Nanobody substitutions at the interface with ribosomal protein bS6

The target is small ribosomal subunit protein bS6.

Target sequence: MALYEHVVITRPDISPAQVESFIEEMTTFLKEKGATVGKTEYWGLRSLAYPIKKQRKGHYSLINIDGPADAIHELERRQRIAEDVMRYMTVRVETLSDEPSPVLSRKERRRD

Starting nanobody, numbered sequentially along the chain: QGQLVESGGGLVQPGGSLRLSCADAGDSFGDSLTAWYRQAPGKERELVARIIGDINIKYADFVKGRFTISRDNAKSTLYLQMNSLKPEDTAMYYCARINMGTPGGPNKTYWGQGTRVTVSA

Here is the predicted structure of the unmutated complex.
């Protein structure tokens, strides 16, 4: 059991409602694999640093996960073949926060 | 491809400052997660700070405002400004880049060889 942050970028031509449904499907899958899902966030349709499959934008989503490594491996395996997924990554972290990510605090995030 | 080279480590007194750099000889970081990790003798490697693209930064709790992560995508360089250093910050510091997986391909994590930071009187 470990703590993870999972970021997924979905193609820009699906709707935010479809992104929400996609997040809910991932949450259900992770729970079935014995993980606890914490914060889930939609970060919006954002410009990419470089094009992915000729797309210049993508929907960013974050999912906080507490669970077995196998759940992460299975999630990534599904995302590797998912039509709507352009990119994904998971990072093991020491702590998870339920607070909204800085990117969601006001439209422009000030750096201190 | 994706060879990460850290620099900027050294010996410093408590309260001192160091600026670590990590250059990627490959392409730009893009939307990759880039991070600094550290490993003290006898301990597991732990996250110090990470930045996802240019949109989200997270620090480990022990940083407590002393370190600042930044990156320059044009130079493919990740930085860690470390201020108010303490003896417990003594460790090998590693740069990491996690390329996001794509359909048909897995995630790939690239590590540097590390740069040593020693904080002692």
């Amino acid at each position: 059991m470990a703590l993870y942050e999972h970021v997924v970028i979905t193609r820009p031509d699906i709707s935010p409602a479809q992104v929400e449904s996609f997040i809910e499907e991932m949450t259900t899958f992770l729970k079935e694999k014995g993980a606890t899902v914490g914060k889930t966030e939609y970060w919006g349709l954002r410009s990419l640093a470089y094009p992915i499959k000729k797309q210049r934008k993508g929907h960013y989503s974050l999912i906080n996960i507490d669970g077995p490594a196998d759940a992460i491996h299975e999630l990534e395996r599904r995302q590797r073949i998912a039509e709507d997924v352009m990119r994904y990554m998971t990072v093991r972290v020491e702590t998870l926060s339920d607070e909204p990510s800085p990117v969601l605090s006001r439209k422009e995030r000030r750096r201190d | 491809q994706g060879q990460l080279v850290e620099s900027g480590g050294g010996l410093v007194q408590p309260g001192g400052s160091l600026r670590l750099s990590c250059a990627d000889a490959g392409d730009s970081f893009g939307d990759s997660l880039t991070a600094w990790y550290r490993q003290a003798p006898g301990k597991e490697r732990e996250l110090v700070a990470r930045i996802i693209g240019d949109i989200n930064i997270k620090y480990a709790d022990f940083v407590k405002g002393r370190f600042t992560i930044s990156r320059d995508n044009a130079k493919s360089t990740l930085y860690l400004q470390m201020n108010s250093l303490k003896p417990e910050d003594t460790a090998m510091y590693y740069c990491a880049r996690i390329n996001m997986g794509t359909p048909g391909g897995p995630n790939k994590t690239y590590w540097g060889q590390g740069t040593r930071v020693t904080v002692s009187a």

All structures and changes in binding described here come from prediction, not measurement.

Mutant Gly105 to Arg; predicted bS6 binding preserved. In the starting design, this CDR3 glycine makes a backbone hydrogen bond to target Tyr88. The arginine lacks that bond and only grazes target Arg80 and Tyr88, so the bond seems to be worth little here. The starting design remains the baseline.

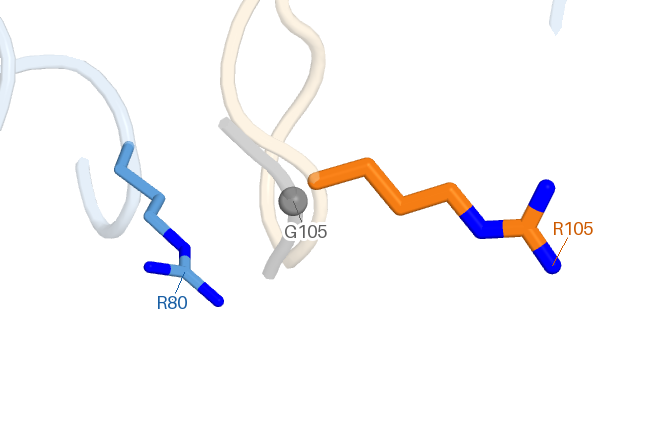
Gly105 to Arg near target Arg80, with the old residue in gray, the new one in orange and the target in blue. Here and below, any dashes link polar atoms that lie close in one sampled model; the description keeps to bonds found in a majority of the models.

The Gly104 to Asp variant is expected to bind on par with the baseline. This CDR3 position has only glancing contact with target Arg80, before and after. An aspartate could in principle pair with an arginine, but no salt bridge forms, and the substitution is not kept.

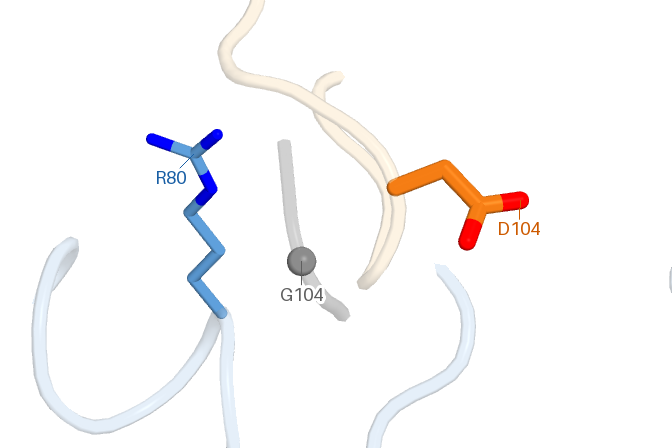
Gly104 to Asp beside target Arg80.

In silico, Asp31 to Trp with Ile98 to Val should lower affinity for bS6. Asp31 in CDR1 hydrogen-bonds to target Tyr60 and the backbone of target Ala49, while Ile98 in CDR3 rests against target Met89 and Val91. The mutant cannot be placed reliably on the target, so its contacts are unknown. Tryptophan may be too bulky, or the shorter valine may leave a gap, but the effects cannot be separated.

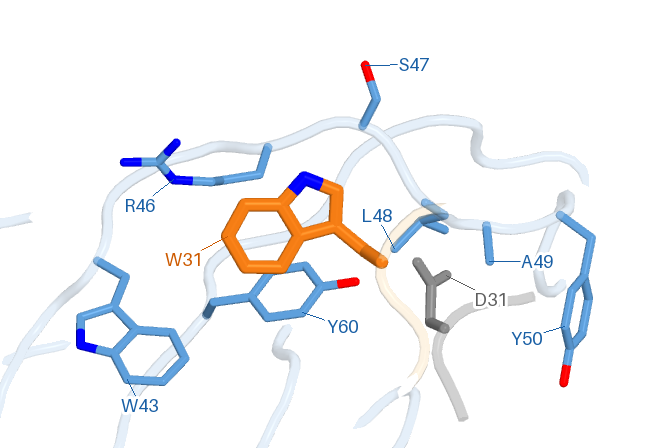
Asp31 to Trp, with target residues including Leu48, Ala49, Tyr50 and Tyr60.

Mutant Pro103 to Arg with Asn107 to Pro; predicted binding greatly enhanced. Both positions are in CDR3. Pro103 lies against target Met86, whereas Arg103 makes a backbone hydrogen bond to target Arg80. Pro107 keeps the asparagine's contact with target Met89 and adds target Glu76 and Tyr88, although binder Gly105 loses its bond to Tyr88. Proline offers a nonpolar ring and restricts the backbone, which may settle the loop against the target, but neither substitution is tested alone. Both enter the baseline.

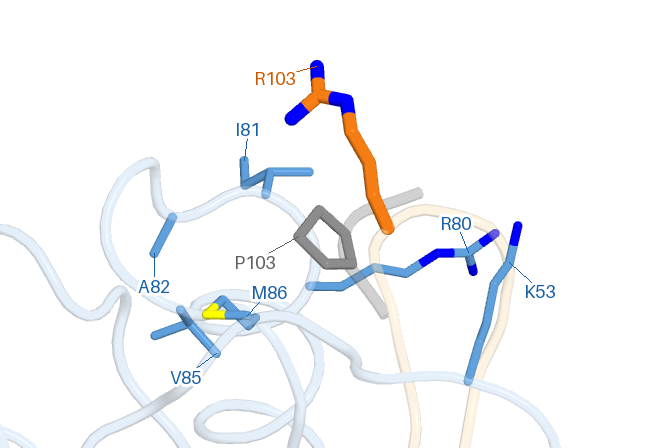
Pro103 to Arg, with target residues including Arg80, Ile81 and Met86.

The Lys58 to Arg variant is predicted to bind about as well as the new baseline. Either side chain at this CDR2 position forms a salt bridge with target Glu5 and a hydrogen bond to the backbone of target Thr95, as suits an exchange of long, positive residues. Elsewhere, binder Glu44 gains a salt bridge to target Arg92, while binder Asp31 loses the one it makes to target Arg87 in the baseline. Lysine stays.

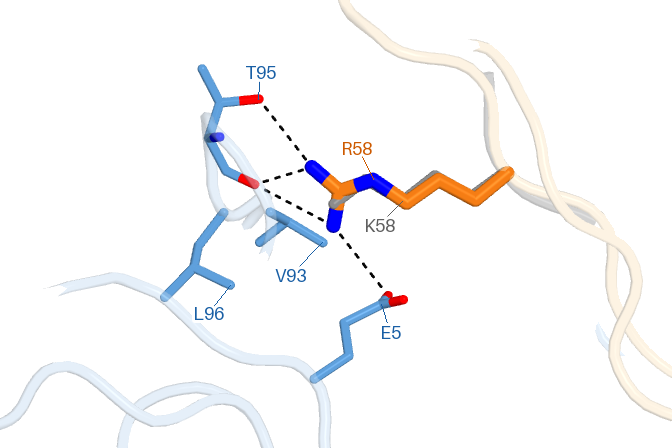
Lys58 to Arg near target Glu5, Val93, Thr95 and Leu96.

In silico, Ile52 to Tyr should reduce affinity. Ile52 in CDR2 sits on a hydrophobic patch formed by target Val7, Trp43 and Met89. Tyrosine gains a hydrogen bond to target Glu5 but keeps only Met89 from that patch. Binder Ile55 also parts from target Tyr60, and binder Arg103 loses its bond to target Arg80. The new polar contact apparently cannot make up for the disturbed packing.

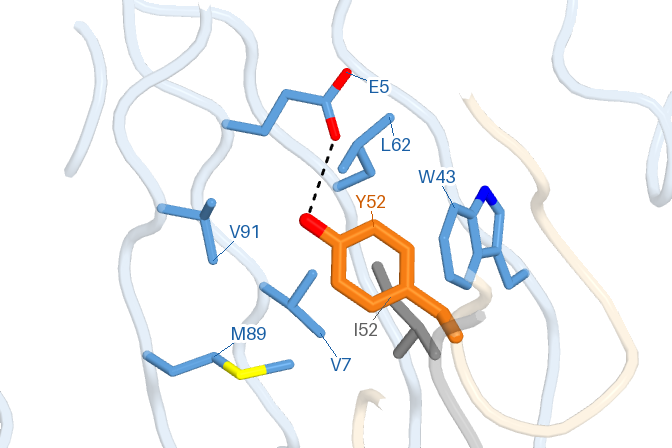
Ile52 to Tyr, with target residues including Glu5, Val7, Trp43 and Met89.

Mutant Asp31 to Ser with Arg103 to Tyr; computed binding diminished. Serine gives up the aspartate's hydrogen bonds to target Ala49 and Tyr60 and its salt bridge to target Arg87, leaving only faint contact. Tyr103 retains the backbone bond to target Arg80 and adds contact with target Ile81. The losses at position 31 are the likelier cause, though the paired change cannot prove it.

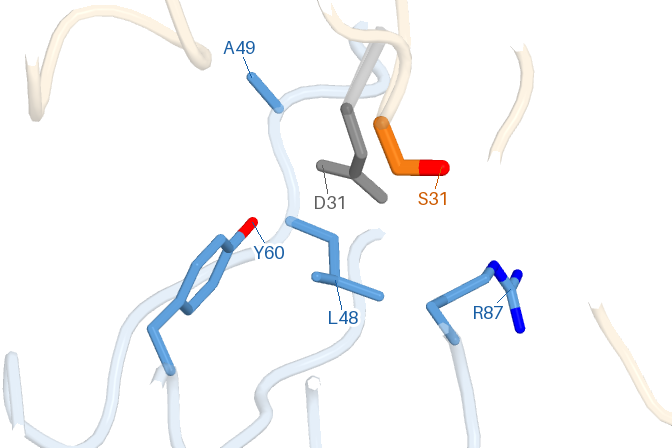
Asp31 to Ser near target Leu48, Ala49, Tyr60 and Arg87.

The variant combining Asp31 to Ala and Pro107 to Thr is expected to bind more weakly than the baseline. Alanine merely brushes target Ala49. Threonine trades the proline's packing against target Glu76, Tyr88 and Met89 for a hydrogen bond to the Tyr88 backbone, and binder Arg103 loses its bond to target Arg80. Both CDR1 and CDR3 give up contact, so either substitution could be responsible.

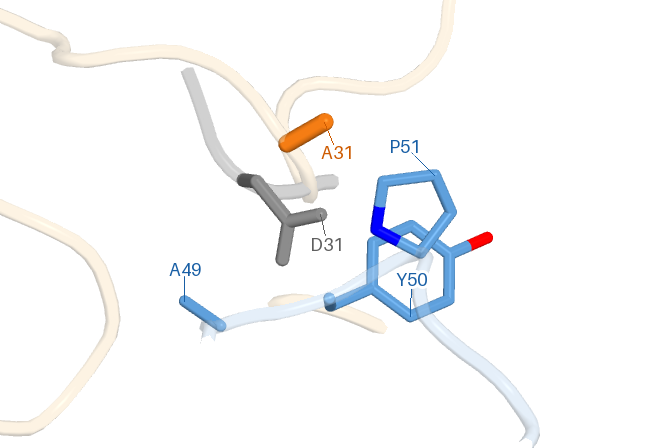
Asp31 to Ala near target Ala49, Tyr50 and Pro51, with the old binder overlaid on the new pose.

In silico, Ile52 to Leu with Thr102 to Glu should lower affinity. Leucine meets the same target residues as isoleucine, namely Val7, Trp43 and Met89. In CDR3, Glu102 skims target Arg80, Met86, Arg87 and Tyr88 just as threonine does, with no salt bridge to either arginine. The contacts do not explain the drop.

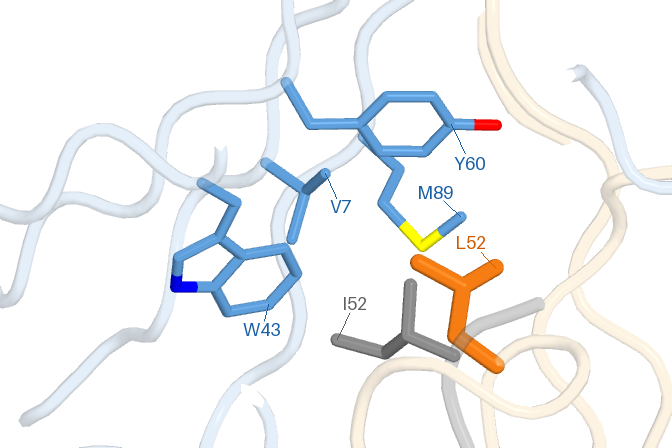
Ile52 to Leu among target Val7, Trp43, Tyr60 and Met89.

Mutant Ile51 to Leu with Gly53 to Ala; modelled binding preserved. Neither CDR2 position makes lasting contact with the target in either form, which may be why these modest changes are tolerated. Binder Pro107 loses touch with target Glu76 at no evident cost. The baseline is unchanged.

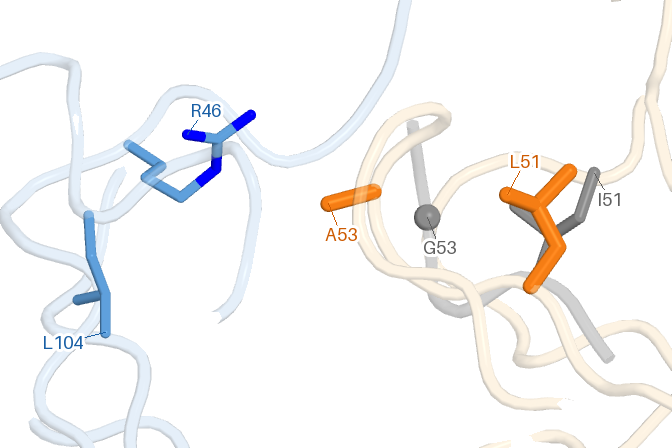
Ile51 to Leu and Gly53 to Ala, shown with target Arg46 and Leu104.

The Gly105 to Val variant is predicted to show weaker binding than the baseline. Valine, like glycine, makes only marginal contact with target Arg80 and Tyr88, but the contacts around it shift. The backbone bond to target Arg80 from binder Arg103 is lost, a backbone-to-backbone bond from binder Gly104 appears, and binder Pro107 leaves target Glu76. Arginine is tolerated here in the starting loop, so size alone is an unlikely cause; valine's branching close to the backbone may strain the present loop.

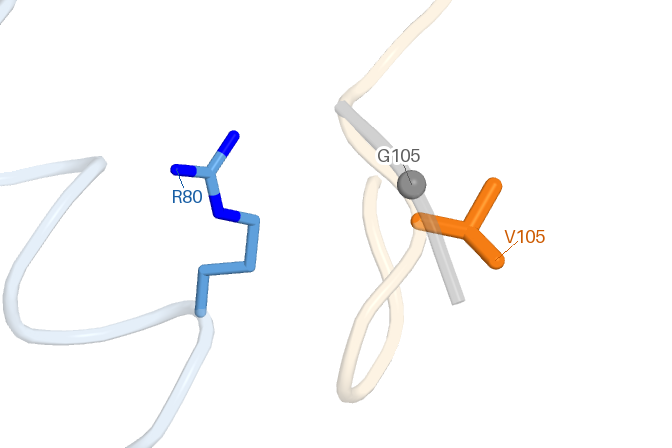
Gly105 to Val beside target Arg80.

In silico, Gly101 to Arg should lower affinity sharply. This CDR3 glycine forms a backbone-to-backbone hydrogen bond with Tyr88, on a strand of the target. The mutant yields no dependable bound structure. A plausible reading is that the two backbones approach too closely to leave room for a large side chain.

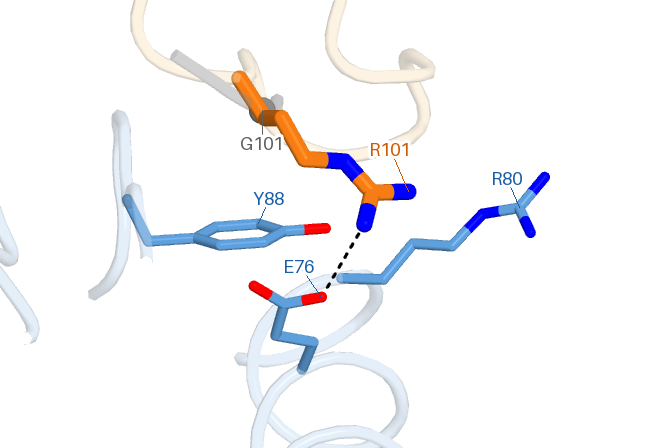
Gly101 to Arg, shown with target Glu76, Arg80 and Tyr88.

Mutant Ile57 to Thr with Gly104 to Asp; predicted binding preserved. Position 57 in CDR2 stays at the fringe of target Pro102. Position 104 keeps a hydrogen bond to target Arg80 through its backbone, which aspartate can supply as well as glycine. Again the added charge finds no salt bridge, and neither substitution is kept.

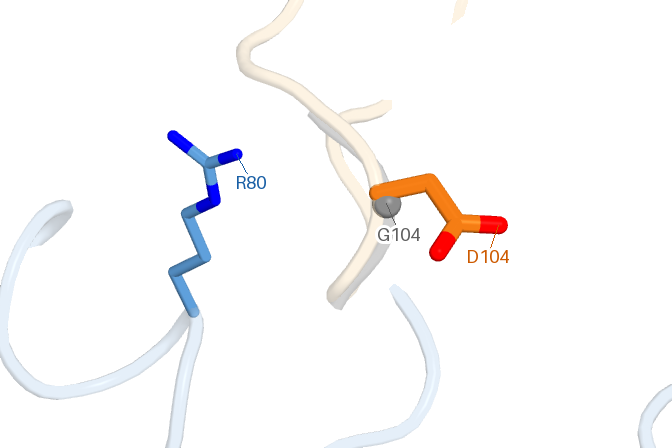
Gly104 to Asp next to target Arg80.

The variant carrying Arg50 to Ala and Gly105 to Glu is expected to bind less tightly than the baseline. Alanine removes the salt bridge between CDR2 position 50 and target Glu5, while Glu105 only grazes target Tyr88. Binder Arg103 loses its bond to target Arg80, and binder Pro107 comes away from target Glu76 and Met89. A new hydrogen bond from binder Asn56 to the backbone of target Val103 does not compensate. The missing charge pair, the loosened CDR3 or both may account for the result.

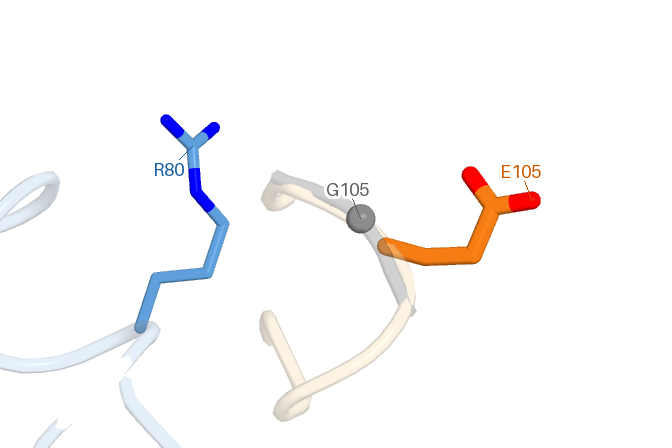
Gly105 to Glu near target Arg80.

In silico, Ser28 to Val should not appreciably alter affinity. The CDR1 serine has no persistent partner on the target, whereas valine leans on target Tyr50, and binder Leu33 picks up contact with target Val91. This extra nonpolar contact seems to count for little, and serine stays.

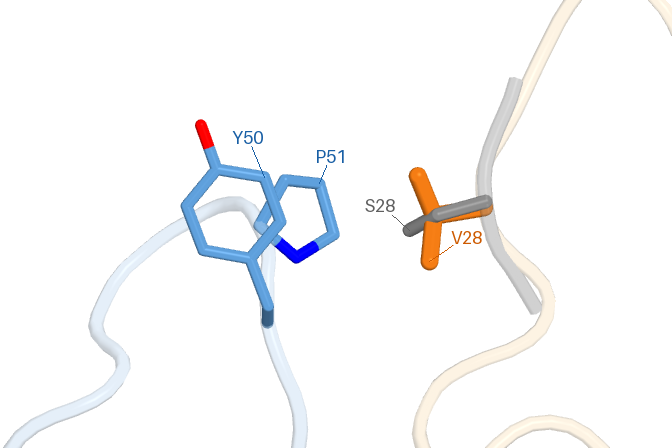
Ser28 to Val beside target Tyr50 and Pro51.

Mutant Ile57 to Trp with Thr102 to Arg; computed binding preserved. The larger side chains turn slight contacts into firm ones, Trp57 with target Pro102 and Arg102 with target Arg87, and binder Asn56 bonds to the backbone of target Val103. Against that, binder Arg103 loses its bond to target Arg80 and binder Pro107 its contact with target Glu76. Gains and losses may cancel, and the pair is not carried forward.

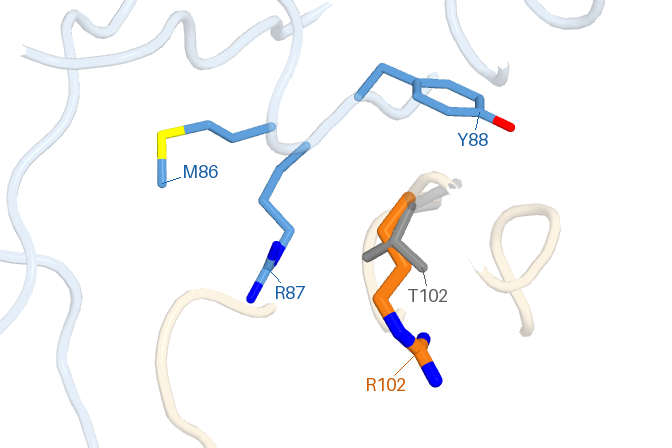
Thr102 to Arg near target Met86, Arg87 and Tyr88.

The variant combining Asp31 to Ile and Asn56 to Asp is predicted to bind more strongly than the baseline. Isoleucine replaces the aspartate's polar bonds with packing against target Leu48 and Arg87. Unlike serine or alanine, it may offer enough nonpolar surface to repay their loss, without the bulk of tryptophan. Asp56 in CDR2 stays against target Trp43 and now both touches target Val103 and hydrogen-bonds to its backbone. Binder Asn73 also meets target Tyr50, and binder Thr102 settles against target Arg87. The credit cannot be divided between the substitutions, and both join the baseline.

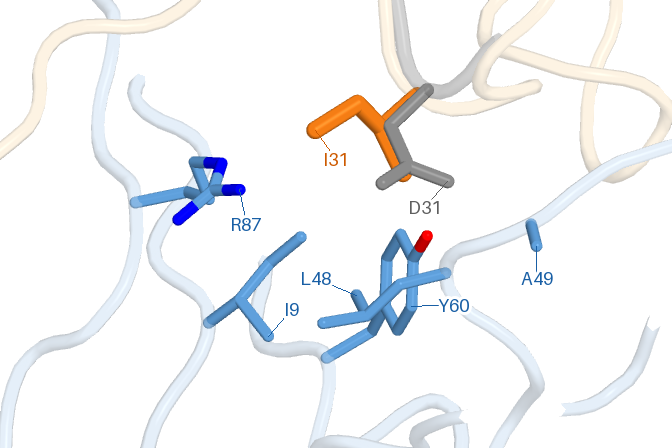
Asp31 to Ile among target Ile9, Leu48, Ala49, Tyr60 and Arg87.

In silico, Met100 to Phe should raise affinity. Both side chains at this CDR3 position contact target Val7, Ile9, Arg87, Tyr88 and Met89, so the rigid aromatic ring probably fills the same largely nonpolar surface more fully. Binder Ile31 also leaves target Arg87, gaining a backbone-to-backbone bond with target Leu48 and contact with target Ala49 and Tyr50. Binder Ile52 loses contact with target Met89, as does binder Pro107 with target Glu76. The substitution is kept.

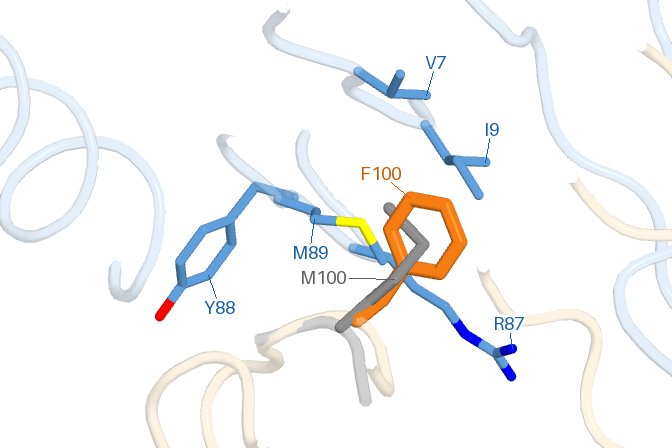
Met100 to Phe among target Val7, Ile9, Arg87, Tyr88 and Met89.

The Met100 to Phe mutant is the best design overall, with predicted binding far stronger than that of the starting nanobody. It carries Asp31 to Ile, Asn56 to Asp, Met100 to Phe, Pro103 to Arg and Asn107 to Pro.

Final sequence: QGQLVESGGGLVQPGGSLRLSCADAGDSFGISLTAWYRQAPGKERELVARIIGDIDIKYADFVKGRFTISRDNAKSTLYLQMNSLKPEDTAMYYCARINFGTRGGPPKTYWGQGTRVTVSA

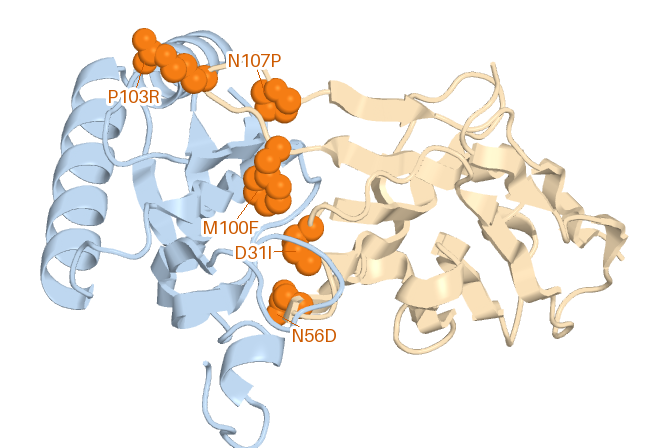
The final complex, with bS6 in pale blue, the nanobody in pale orange and the side chains that differ from the start as orange spheres.

The predictions favor a binder that covers the strands of bS6 with hydrophobic side chains. On the binder, that means phenylalanine at 100 over target Val7, Ile9 and Arg87 to Met89; Leu33, Ile98 and Pro107 around target Met89; and Ile52 and Ile55 against target Trp43. Binder position 31 does best as a medium-sized hydrophobic residue beside target Leu48, at least when paired with binder Asp56 bonding to target Val103. Positive residues at binder positions 50 and 58 complement target Glu5, with lysine or arginine serving equally at 58. CDR3 also relies on backbone bonds, from Gly101 to target Tyr88 and from positions 103 and 104 to target Arg80, and it fares best with Arg103 and Pro107 together.

The predictions disfavor arginine at binder position 101 most of all, along with tyrosine at 52 and valine at 105. Paired mutants also caution, less directly, against very small or very large residues at 31 and against removing binder Arg50. Added bulk at 28 or 57 and a negative charge at 104 bring no predicted gain in the mutants tried.